User: The target is a TnsA endonuclease C-terminal domain-containing protein from Gammaproteobacteria, possibly just one domain of it.

Target sequence: MKYWEEKEIPWAIITEKDFSKTVFLNIQWLYPAQSEELDQSALQNYFNLFVHAFAKNPDELITEVAQGLNVSYDLEPGEALYWLRNLLARHYFLFDLRLHYRKVTASMLTLNGHDEDAGEVKHVSG

Starting 64-residue minibinder: HEEPMFILILRPERDKETGRPVLRVSYRIRDDVSPKQRGEIEFLIDYTTQQFRVKLEDEARRLQ

Backbone model:
């Protein structure tokens, strides 16, 4: 991919044919969460919890990190995974959608400054 | 169908005033996709655009 040269910059042209079945399975899991009405304070608190937990457990699956938080904080069944799904759907964490979300480790996530200036990334997991 | 369900065009550029990397995004979704498919496609486009934007910003920072 050409990088910031002020010349004939090639366009990236992308269609649905460039995406595997796994990508669409991930989207089907994430997209419904995007329309949820959420408490922003709770969302931010869980974001901070997950950032910390991912940094401490870079080689663990993100779903297993969520289960660990669920146990550690005695949360309702599935509660930590619910918030992880919502954080992913709102782009707080990004991952390669070609890898099914159940196979993603914490170190594979990119931290995204969704609620901040898009030009600055505050944290990097792992 | 010979026509793709959607076309996404990503064009990296620089803001002439700030010199910061910016990404020009254009897309078109075929008119006959269902509302559910349209929502899923728009989510995918937004996700892909954000991933690309993060990588451009990260690479630009590394070159400074």
């Amino acid at each position: 991919m050409k990088y910031w040269e002020e010349k004939e910059i090639p366009w990236a042209i992308i269609t649905e044919k460039d995406f595997s079945k796994t990508v669409f399975l991930n989207i089907q899991w994430l997209y419904p969460a995007q329309s949820e009405e959420l408490d922003q304070s709770a969302l931010q608190n869980y974001f901070n919890l997950f950032v910390h937990a991912f940094a401490k457990n870079p080689d663990e699956l993100i779903t297993e990190v969520a289960q660990g938080l669920n146990v550690s904080y005695d949360l309702e069944p599935g509660e930590a995974l619910y918030w992880l799904r919502n954080l992913l759907a709102r782009h707080y964490f990004l991952f390669d959608l070609r890898l099914h979300y159940r196979k993603v480790t914490a170190s594979m996530l990119t931290l995204n400054g969704h609620d901040e200036d898009a030009g600055e990334v505050k944290h990097v997991s792992g | 169908h010979e026509e793709p369900m959607f076309i996404l065009i990503l064009r990296p550029e620089r803001d002439k005033e700030t010199g910061r990397p910016v990404l020009r995004v254009s897309y078109r979704i075929r008119d006959d996709v269902s509302p559910k498919q349209r929502g899923e496609i728009e989510f995918l486009i937004d996700y892909t655009t954000q991933q690309f934007r993060v990588k451009l910003e990260d690479e630009a920072r590394r070159l400074q």

Where does the binder sit?

Model: Its first strand pairs with target Ala12 and Ile14, while its helix covers a largely hydrophobic patch including target Phe19, Ile27, Tyr31, His91 and Leu94. All structures and binding effects here come from computed models of the complex, not from measurements.

User: What happens with binder mutations p.Leu10Phe, p.Gln50Phe and p.Leu56Ile?

Model: This candidate is expected to reduce affinity greatly. Binder Leu10 originally rests against target Ile14, and Gln50 grazes target His91 and Leu94. Aromatic rings may crowd these spots, but no reliable pose emerges to check this. The starting design stays.

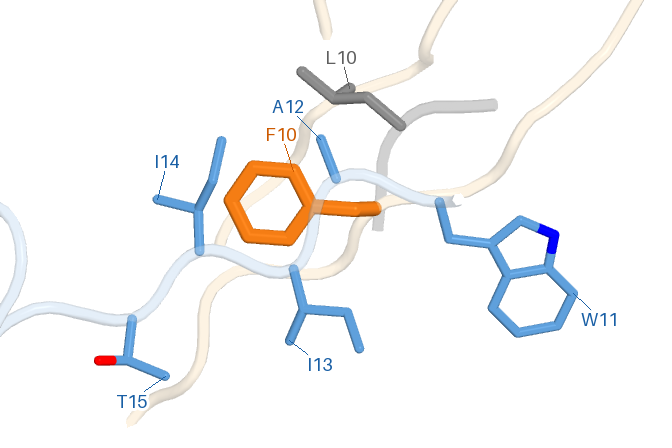
Mutation p.Leu10Phe is overlaid on the earlier pose near target Ala12 and Ile14, with the old side chain gray, the new one orange and target residues blue. Here and below, any dashes link polar atoms that lie close in one sampled model; the text counts only contacts that most of the models share.

User: What about p.Glu2Asn, p.Tyr47Thr, p.Glu59Val and p.Leu63Gln?

Model: A large reduction in affinity is expected. Of the replaced binder residues, only Tyr47 has substantial contacts, lying against target His91, Leu94 and Leu97 and hydrogen-bonding to the target Phe95 backbone. The candidate cannot be placed with confidence, and no single mutation can be blamed.

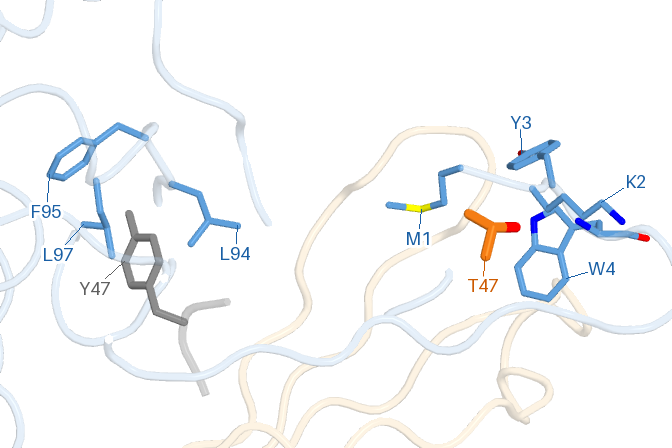
Mutation p.Tyr47Thr is overlaid on the earlier pose beside target Leu94, Phe95 and Leu97.

User: And p.Arg24Ile with p.Phe52Arg?

Model: The pair is expected to enhance affinity and is carried forward. Neither position had a steady contact before. Now binder Ile24 meets target Lys122 and Val124, while Arg52 brushes target Pro10 and Ala12. Binder Leu23 and Val25 gain backbone hydrogen bonds to target Lys122. Isoleucine favors extended strands, which may help the binder's second strand pair with the target's C-terminal tail.

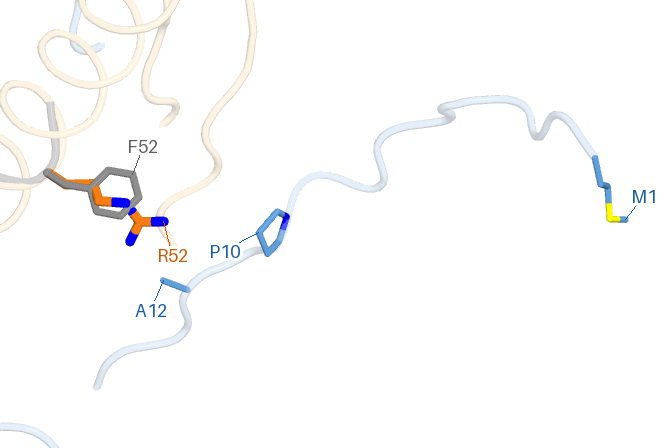
Mutation p.Phe52Arg appears with target Met1, Pro10 and Ala12.

User: How do p.Leu10Glu, p.Val54Leu and p.Glu57Phe fare?

Model: Predicted affinity is about unchanged, so they are not kept. Binder Glu10 loses leucine's contact with target Ile14 but retains the backbone bond to target Ala12. Binder Leu54 reaches target Asn112, and Phe57 exchanges a hydrogen bond to target Gly119 for contact with target Asp117 and Ala118. Gains and losses may cancel.

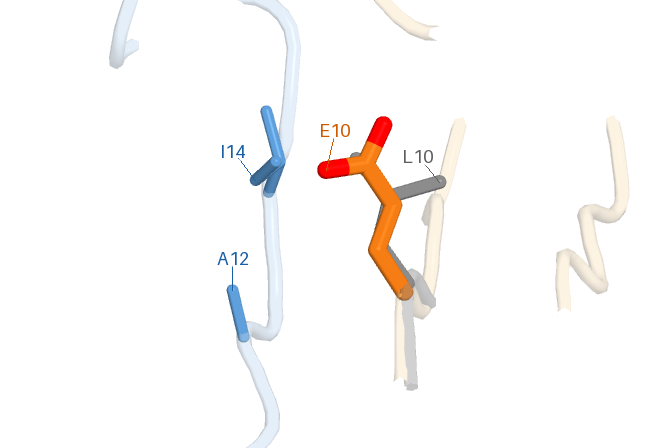
Mutation p.Leu10Glu is shown beside target Ala12 and Ile14.

User: What of p.Pro4Gln, p.Leu23Val and p.Gly39Gln?

Model: They are expected to reduce affinity. Binder position 4 still touches target Thr15 and Gln39 settles against target Tyr31, but Val23 loses leucine's backbone bonds to target Glu120 and Lys122. Weaker pairing with the tail is a plausible cause.

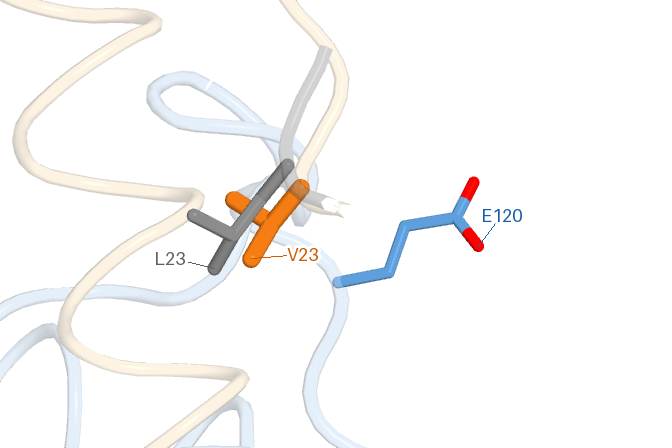
Mutation p.Leu23Val is drawn with target Glu120.

User: Suppose the mutations are p.Glu13Arg, p.Lys36Arg and p.Glu40Ala?

Model: Affinity is expected to drop. Binder Arg13 gains a hydrogen bond to the target Pro10 backbone, and position 36 remains peripheral. However, the short Ala40 loses target Ile27, keeping only target Tyr31, and some backbone bonds to the tail disappear.

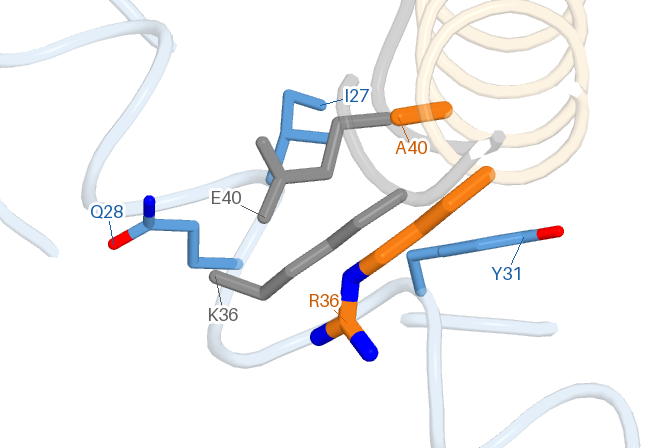
Mutations p.Glu40Ala and p.Lys36Arg appear with target Ile27, Gln28 and Tyr31.

User: What do p.Leu10Trp, p.Val22Lys, p.Tyr47Trp and p.Gln50Phe do?

Model: Together they are expected to reduce affinity sharply. Binder Leu10, Tyr47 and Gln50 already lie against the target, so larger rings might not fit. Without a dependable pose, that remains a guess.

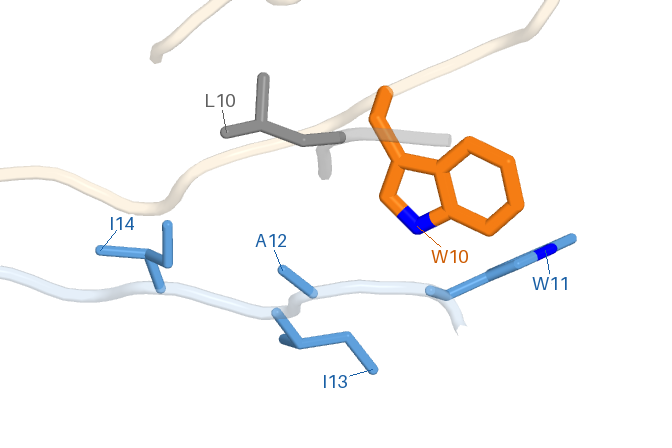
Mutation p.Leu10Trp is overlaid on the earlier pose beside target Trp11 through Ile14.

User: How about p.Arg11Val, p.Tyr47Thr and p.Glu57Arg?

Model: This candidate is expected to enhance affinity greatly and becomes the best design so far. Binder Thr47 gives up tyrosine's bond to target Phe95 but hydrogen-bonds to target His91 and still touches target Leu97. Binder Val11 stays on target Trp11, and Pro21 gains a backbone bond to target Glu120. Binder Arg57 trades a bond to target Gly119 for contact with target Ala118, and its positive charge may suit the acidic tail. Since p.Tyr47Thr also appeared in a much poorer candidate, the accompanying residues evidently matter.

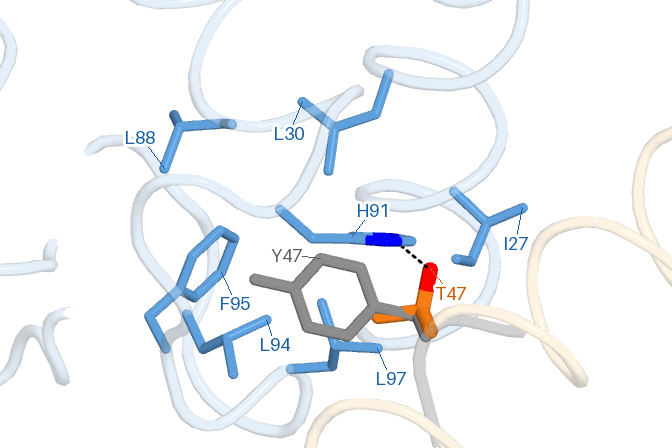
Mutation p.Tyr47Thr is shown among target His91, Leu94, Phe95 and Leu97.

User: And p.Pro4Arg, p.Ile9Val, p.Pro21Arg and p.Tyr27Leu?

Model: Reduced affinity is expected. Binder Arg4 keeps target Thr15 but brings a like charge near target Lys17. The smaller Val9 loses target Trp11, and Arg21 loses proline's backbone bond to target Glu120. Binder position 27 makes little contact either way.

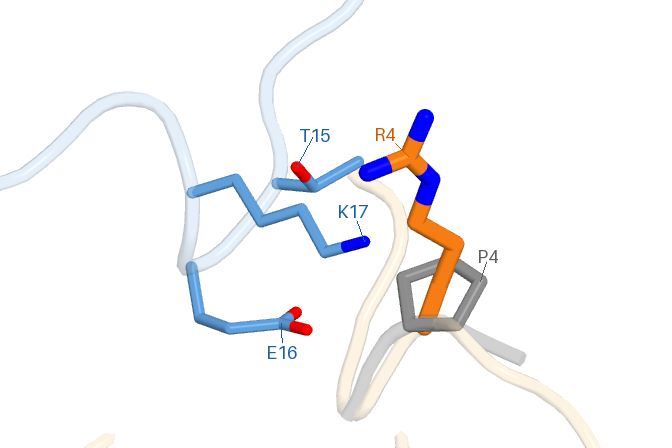
Mutation p.Pro4Arg appears beside target Thr15, Glu16 and Lys17.

User: What follows from p.Phe43Leu, p.Gln51Leu, p.Arg53Phe and p.Glu59Val?

Model: These are expected to enhance affinity, and all are kept. Binder Leu43 retains phenylalanine's contacts except target Ala89. Binder Leu51 replaces a hydrogen bond to target Phe95 with packing against it. Binder Phe53 drops a bond to target Asn112 and lies along target Gly119 to Val121, while Val59 newly reaches target Lys7 and Ile9. Burying more nonpolar surface may explain the shared gain.

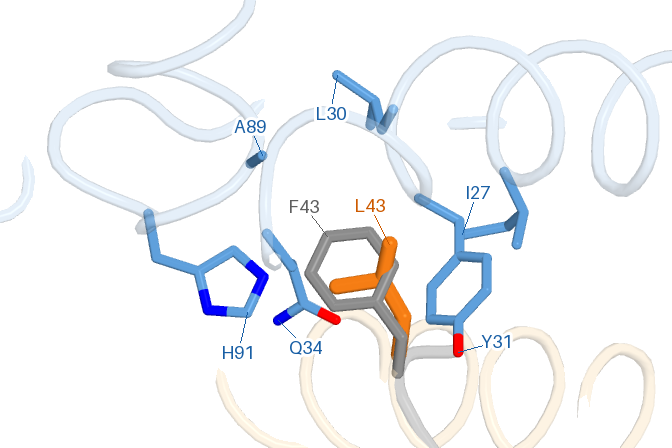
Mutation p.Phe43Leu is drawn with target Ile27, Leu30, Tyr31 and Gln34.

User: What about p.Lys36Ile, p.Glu40Val and p.Leu44Trp?

Model: The set is expected to reduce affinity severely. Binder Leu44 normally nestles among target Phe19, Phe24 and Ile27, where tryptophan may be too large, and Glu40's contacts with target Ile27 and Tyr31 are also at stake. The new pose is too uncertain to interpret.

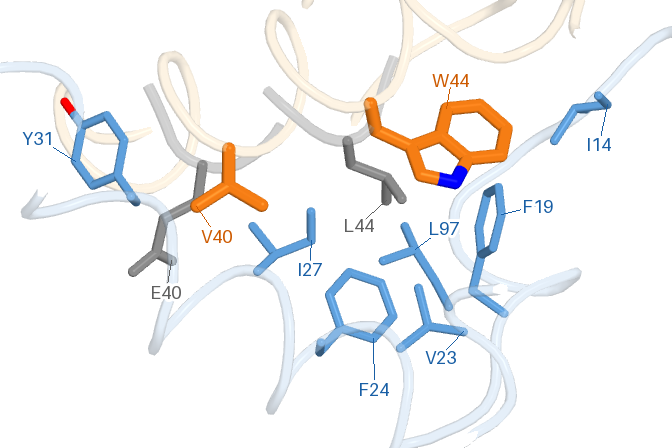
Mutations p.Leu44Trp and p.Glu40Val are overlaid on the earlier pose near target Phe19, Phe24, Ile27 and Tyr31.

User: How do p.Ile7Tyr, p.Leu8Val and p.Gln50Tyr compare?

Model: Expected affinity falls steeply. Binder Val8 keeps its backbone bond to target Ile14 but loses leucine's packing there, and binder Pro12 leaves target Ile9 and Trp11. Binder Tyr7 stays marginal and Tyr50 retains target His91 and Leu94, so a loosened first strand may be responsible.

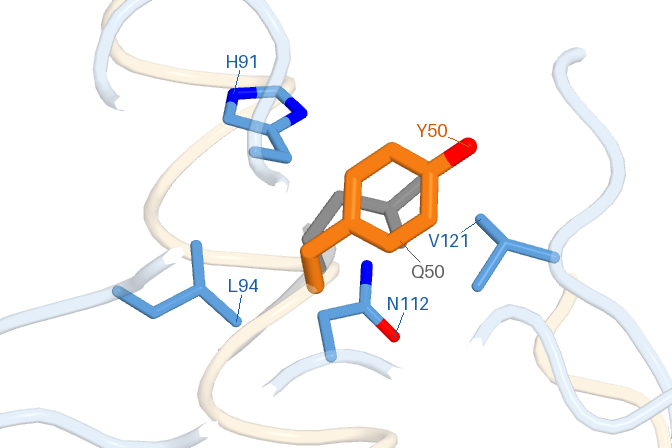
Mutation p.Gln50Tyr appears with target His91, Leu94, Asn112 and Val121.

User: And p.Tyr27Leu with p.Arg57Glu?

Model: This pair is expected to reduce affinity greatly. Binder Leu27 loses a faint touch on target Gly126, Glu57 loses target Ala118, and binder Arg20 leaves target Asp117. The acidic tail may repel glutamate, although that mutation is not tested alone.

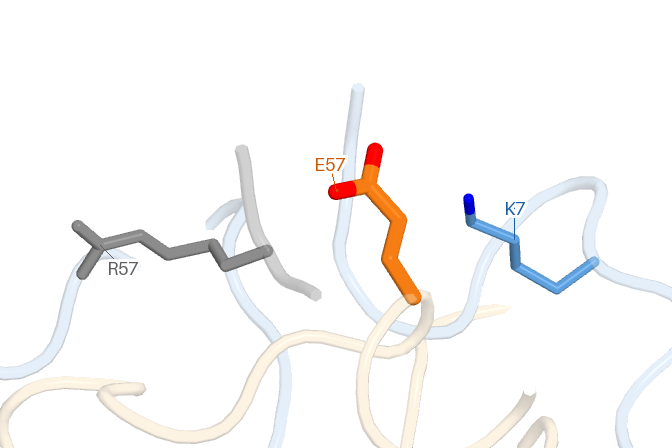
Mutation p.Arg57Glu is shown with target Lys7, the old binder overlaid on the new pose.

User: What happens with p.Leu23Arg, p.Val25His, p.Glu40Trp and p.Val54Thr?

Model: A large loss of affinity is predicted. Binder Trp40 adds contact with target Gln28, but positions 23 and 25 lose their backbone bonds to target Glu120, Lys122 and Val124. Binder Thr54 loses target Thr110, and the binder shifts. The polar replacements may destabilize pairing with the tail.

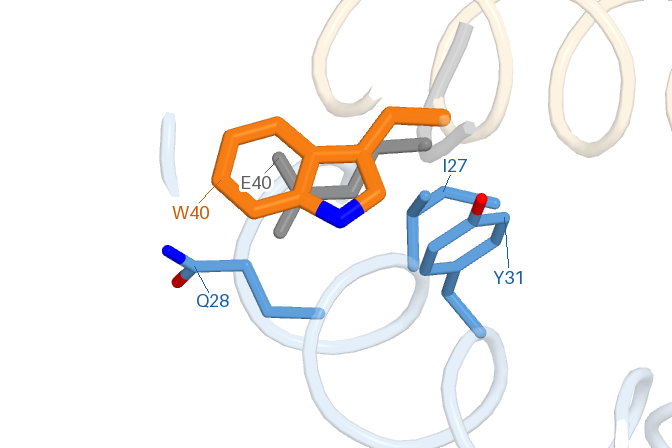
Mutation p.Glu40Trp is drawn beside target Ile27, Gln28 and Tyr31.

User: What of p.Leu44Ile, p.Gln50Ala and p.Phe53Tyr?

Model: They are expected to reduce affinity. Binder Ile44 adds target Val23 and Tyr53 keeps phenylalanine's partners, but Ala50 no longer reaches target His91. Binder Arg20 and Pro21 also lose packing against the tail, which may contribute.

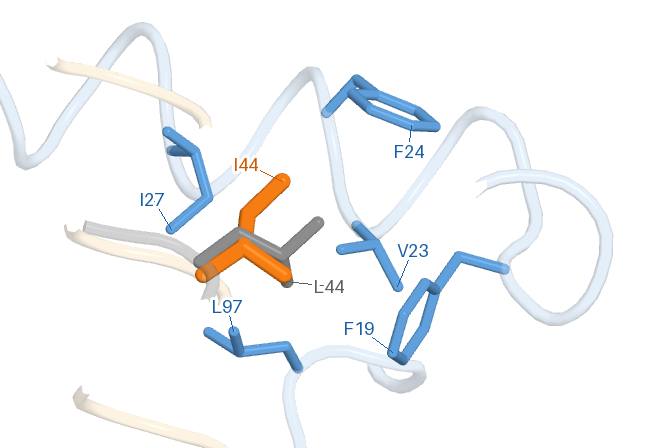
Mutation p.Leu44Ile appears among target Phe19, Val23, Phe24 and Ile27.

User: How about p.Leu8Met, p.Gln50Asp, p.Leu56Ile and p.Arg57Tyr?

Model: Affinity is expected to be far lower. Binder Met8 preserves the contacts with target Ile14, but Asp50 now only skims target His91 and Leu94, and Ile56 loses target Ile9. Binder position 57 moves from target Ala118 to target Arg98 as the whole pose changes, obscuring individual effects.

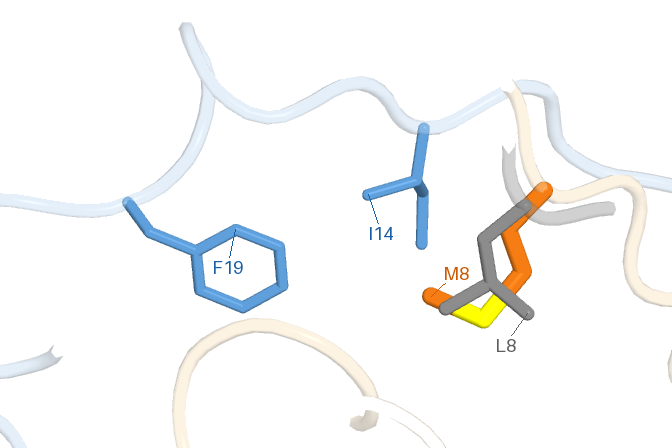
Mutation p.Leu8Met is shown with target Ile14 and Phe19.

User: What do p.Ile24Arg, p.Thr47Tyr and p.Val59Glu do?

Model: These reversions are expected to reduce affinity. Binder Tyr47 touches more of the target than threonine does, bonding to the backbone of target Phe93 and Phe95. Yet Arg24 loses target Val124 and Glu59 loses target Lys7 and Ile9, and those nonpolar contacts may matter more.

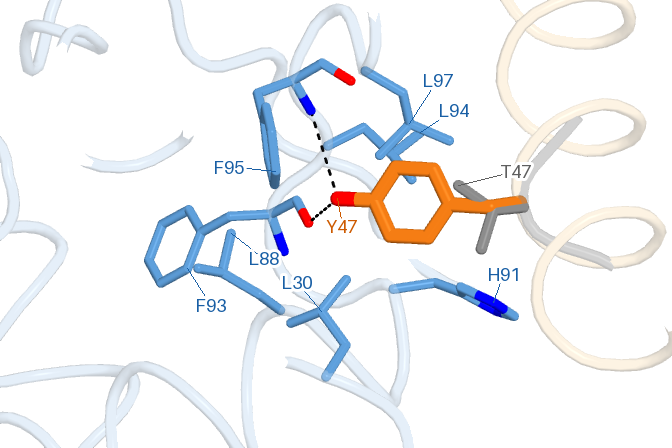
Mutation p.Thr47Tyr appears with target His91, Phe93, Leu94 and Phe95.

User: And p.Pro21Gln, p.Pro35Tyr, p.Asp46Gln and p.Val54Gln?

Model: The prediction is a major reduction in affinity. Binder Gln21 keeps the backbone bond to target Glu120 but lacks proline's packing against target Ala118 and Gly119. Binder Tyr35 loses a slight touch on target Tyr31, Gln46 loosens from target His91, and Gln54 leaves target Thr110. These losses may add up.

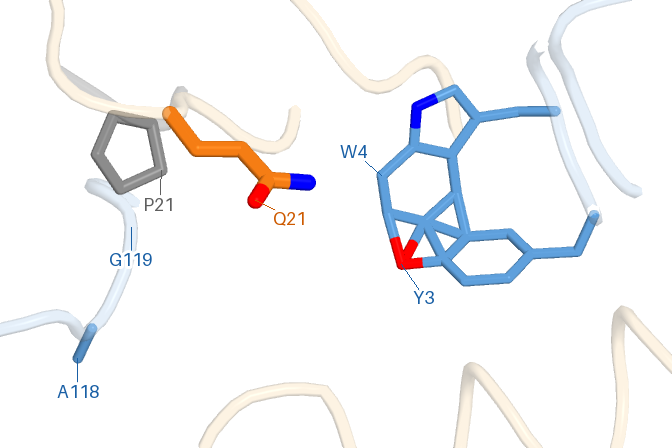
Mutation p.Pro21Gln is drawn with target Tyr3, Trp4, Ala118 and Gly119.

User: How do p.Leu8Phe, p.Val25Ala and p.Tyr27Lys fare?

Model: Affinity is expected to stay similar, and they are not adopted. Binder Phe8 keeps target Ile14 and adds target Phe19, while position 27 remains marginal. Binder Ala25 loses target His123 but retains its backbone bonds, suggesting that pairing matters more there than side-chain size.

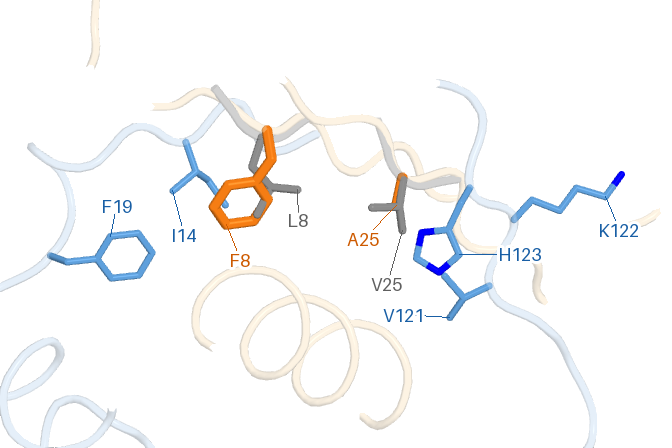
Mutations p.Val25Ala and p.Leu8Phe appear with target Ile14, Phe19, Lys122 and His123.

User: Which design is best overall?

Model: It combines p.Arg11Val, p.Arg24Ile, p.Phe43Leu, p.Tyr47Thr, p.Gln51Leu, p.Phe52Arg, p.Arg53Phe, p.Glu57Arg and p.Glu59Val. Together they are expected to enhance affinity greatly over the start, and the interface is confidently modelled.

Final sequence: HEEPMFILILVPERDKETGRPVLIVSYRIRDDVSPKQRGEIELLIDTTTQLRFVKLRDVARRLQ

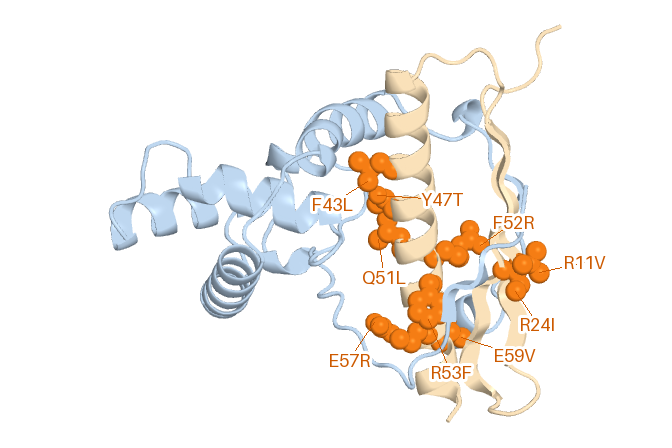
The final complex shows the target in pale blue and the binder in pale orange, with side chains that differ from the start as orange spheres.

User: What does this target want from a binder?

Model: The predictions favor backbone pairing on two fronts: binder positions 8 and 10 with target Ile14 and Ala12, and binder Pro21, Leu23 and Val25 with target Glu120, Lys122 and Val124, supported by a nonpolar binder Ile24. Binder Phe6 adds aromatic packing against target Phe19.

Along the binder helix, they favor leucines at 43, 44 and 51 against the hydrophobic patch, polar Asp46, Thr47 and Gln50 beside target His91, and Glu40 reaching target Ile27 and Tyr31. Binder Phe53 and Val59 extend the nonpolar contact, while Arg20, Arg57 and Arg61 complement the acidic tail.

They disfavor large aromatics at binder positions 10, 44 and 50, replacing Pro21 or Leu23, polar residues at 54, positive charge at 4 and negative charge at 57. Because every candidate combines mutations, each single-position preference remains an inference.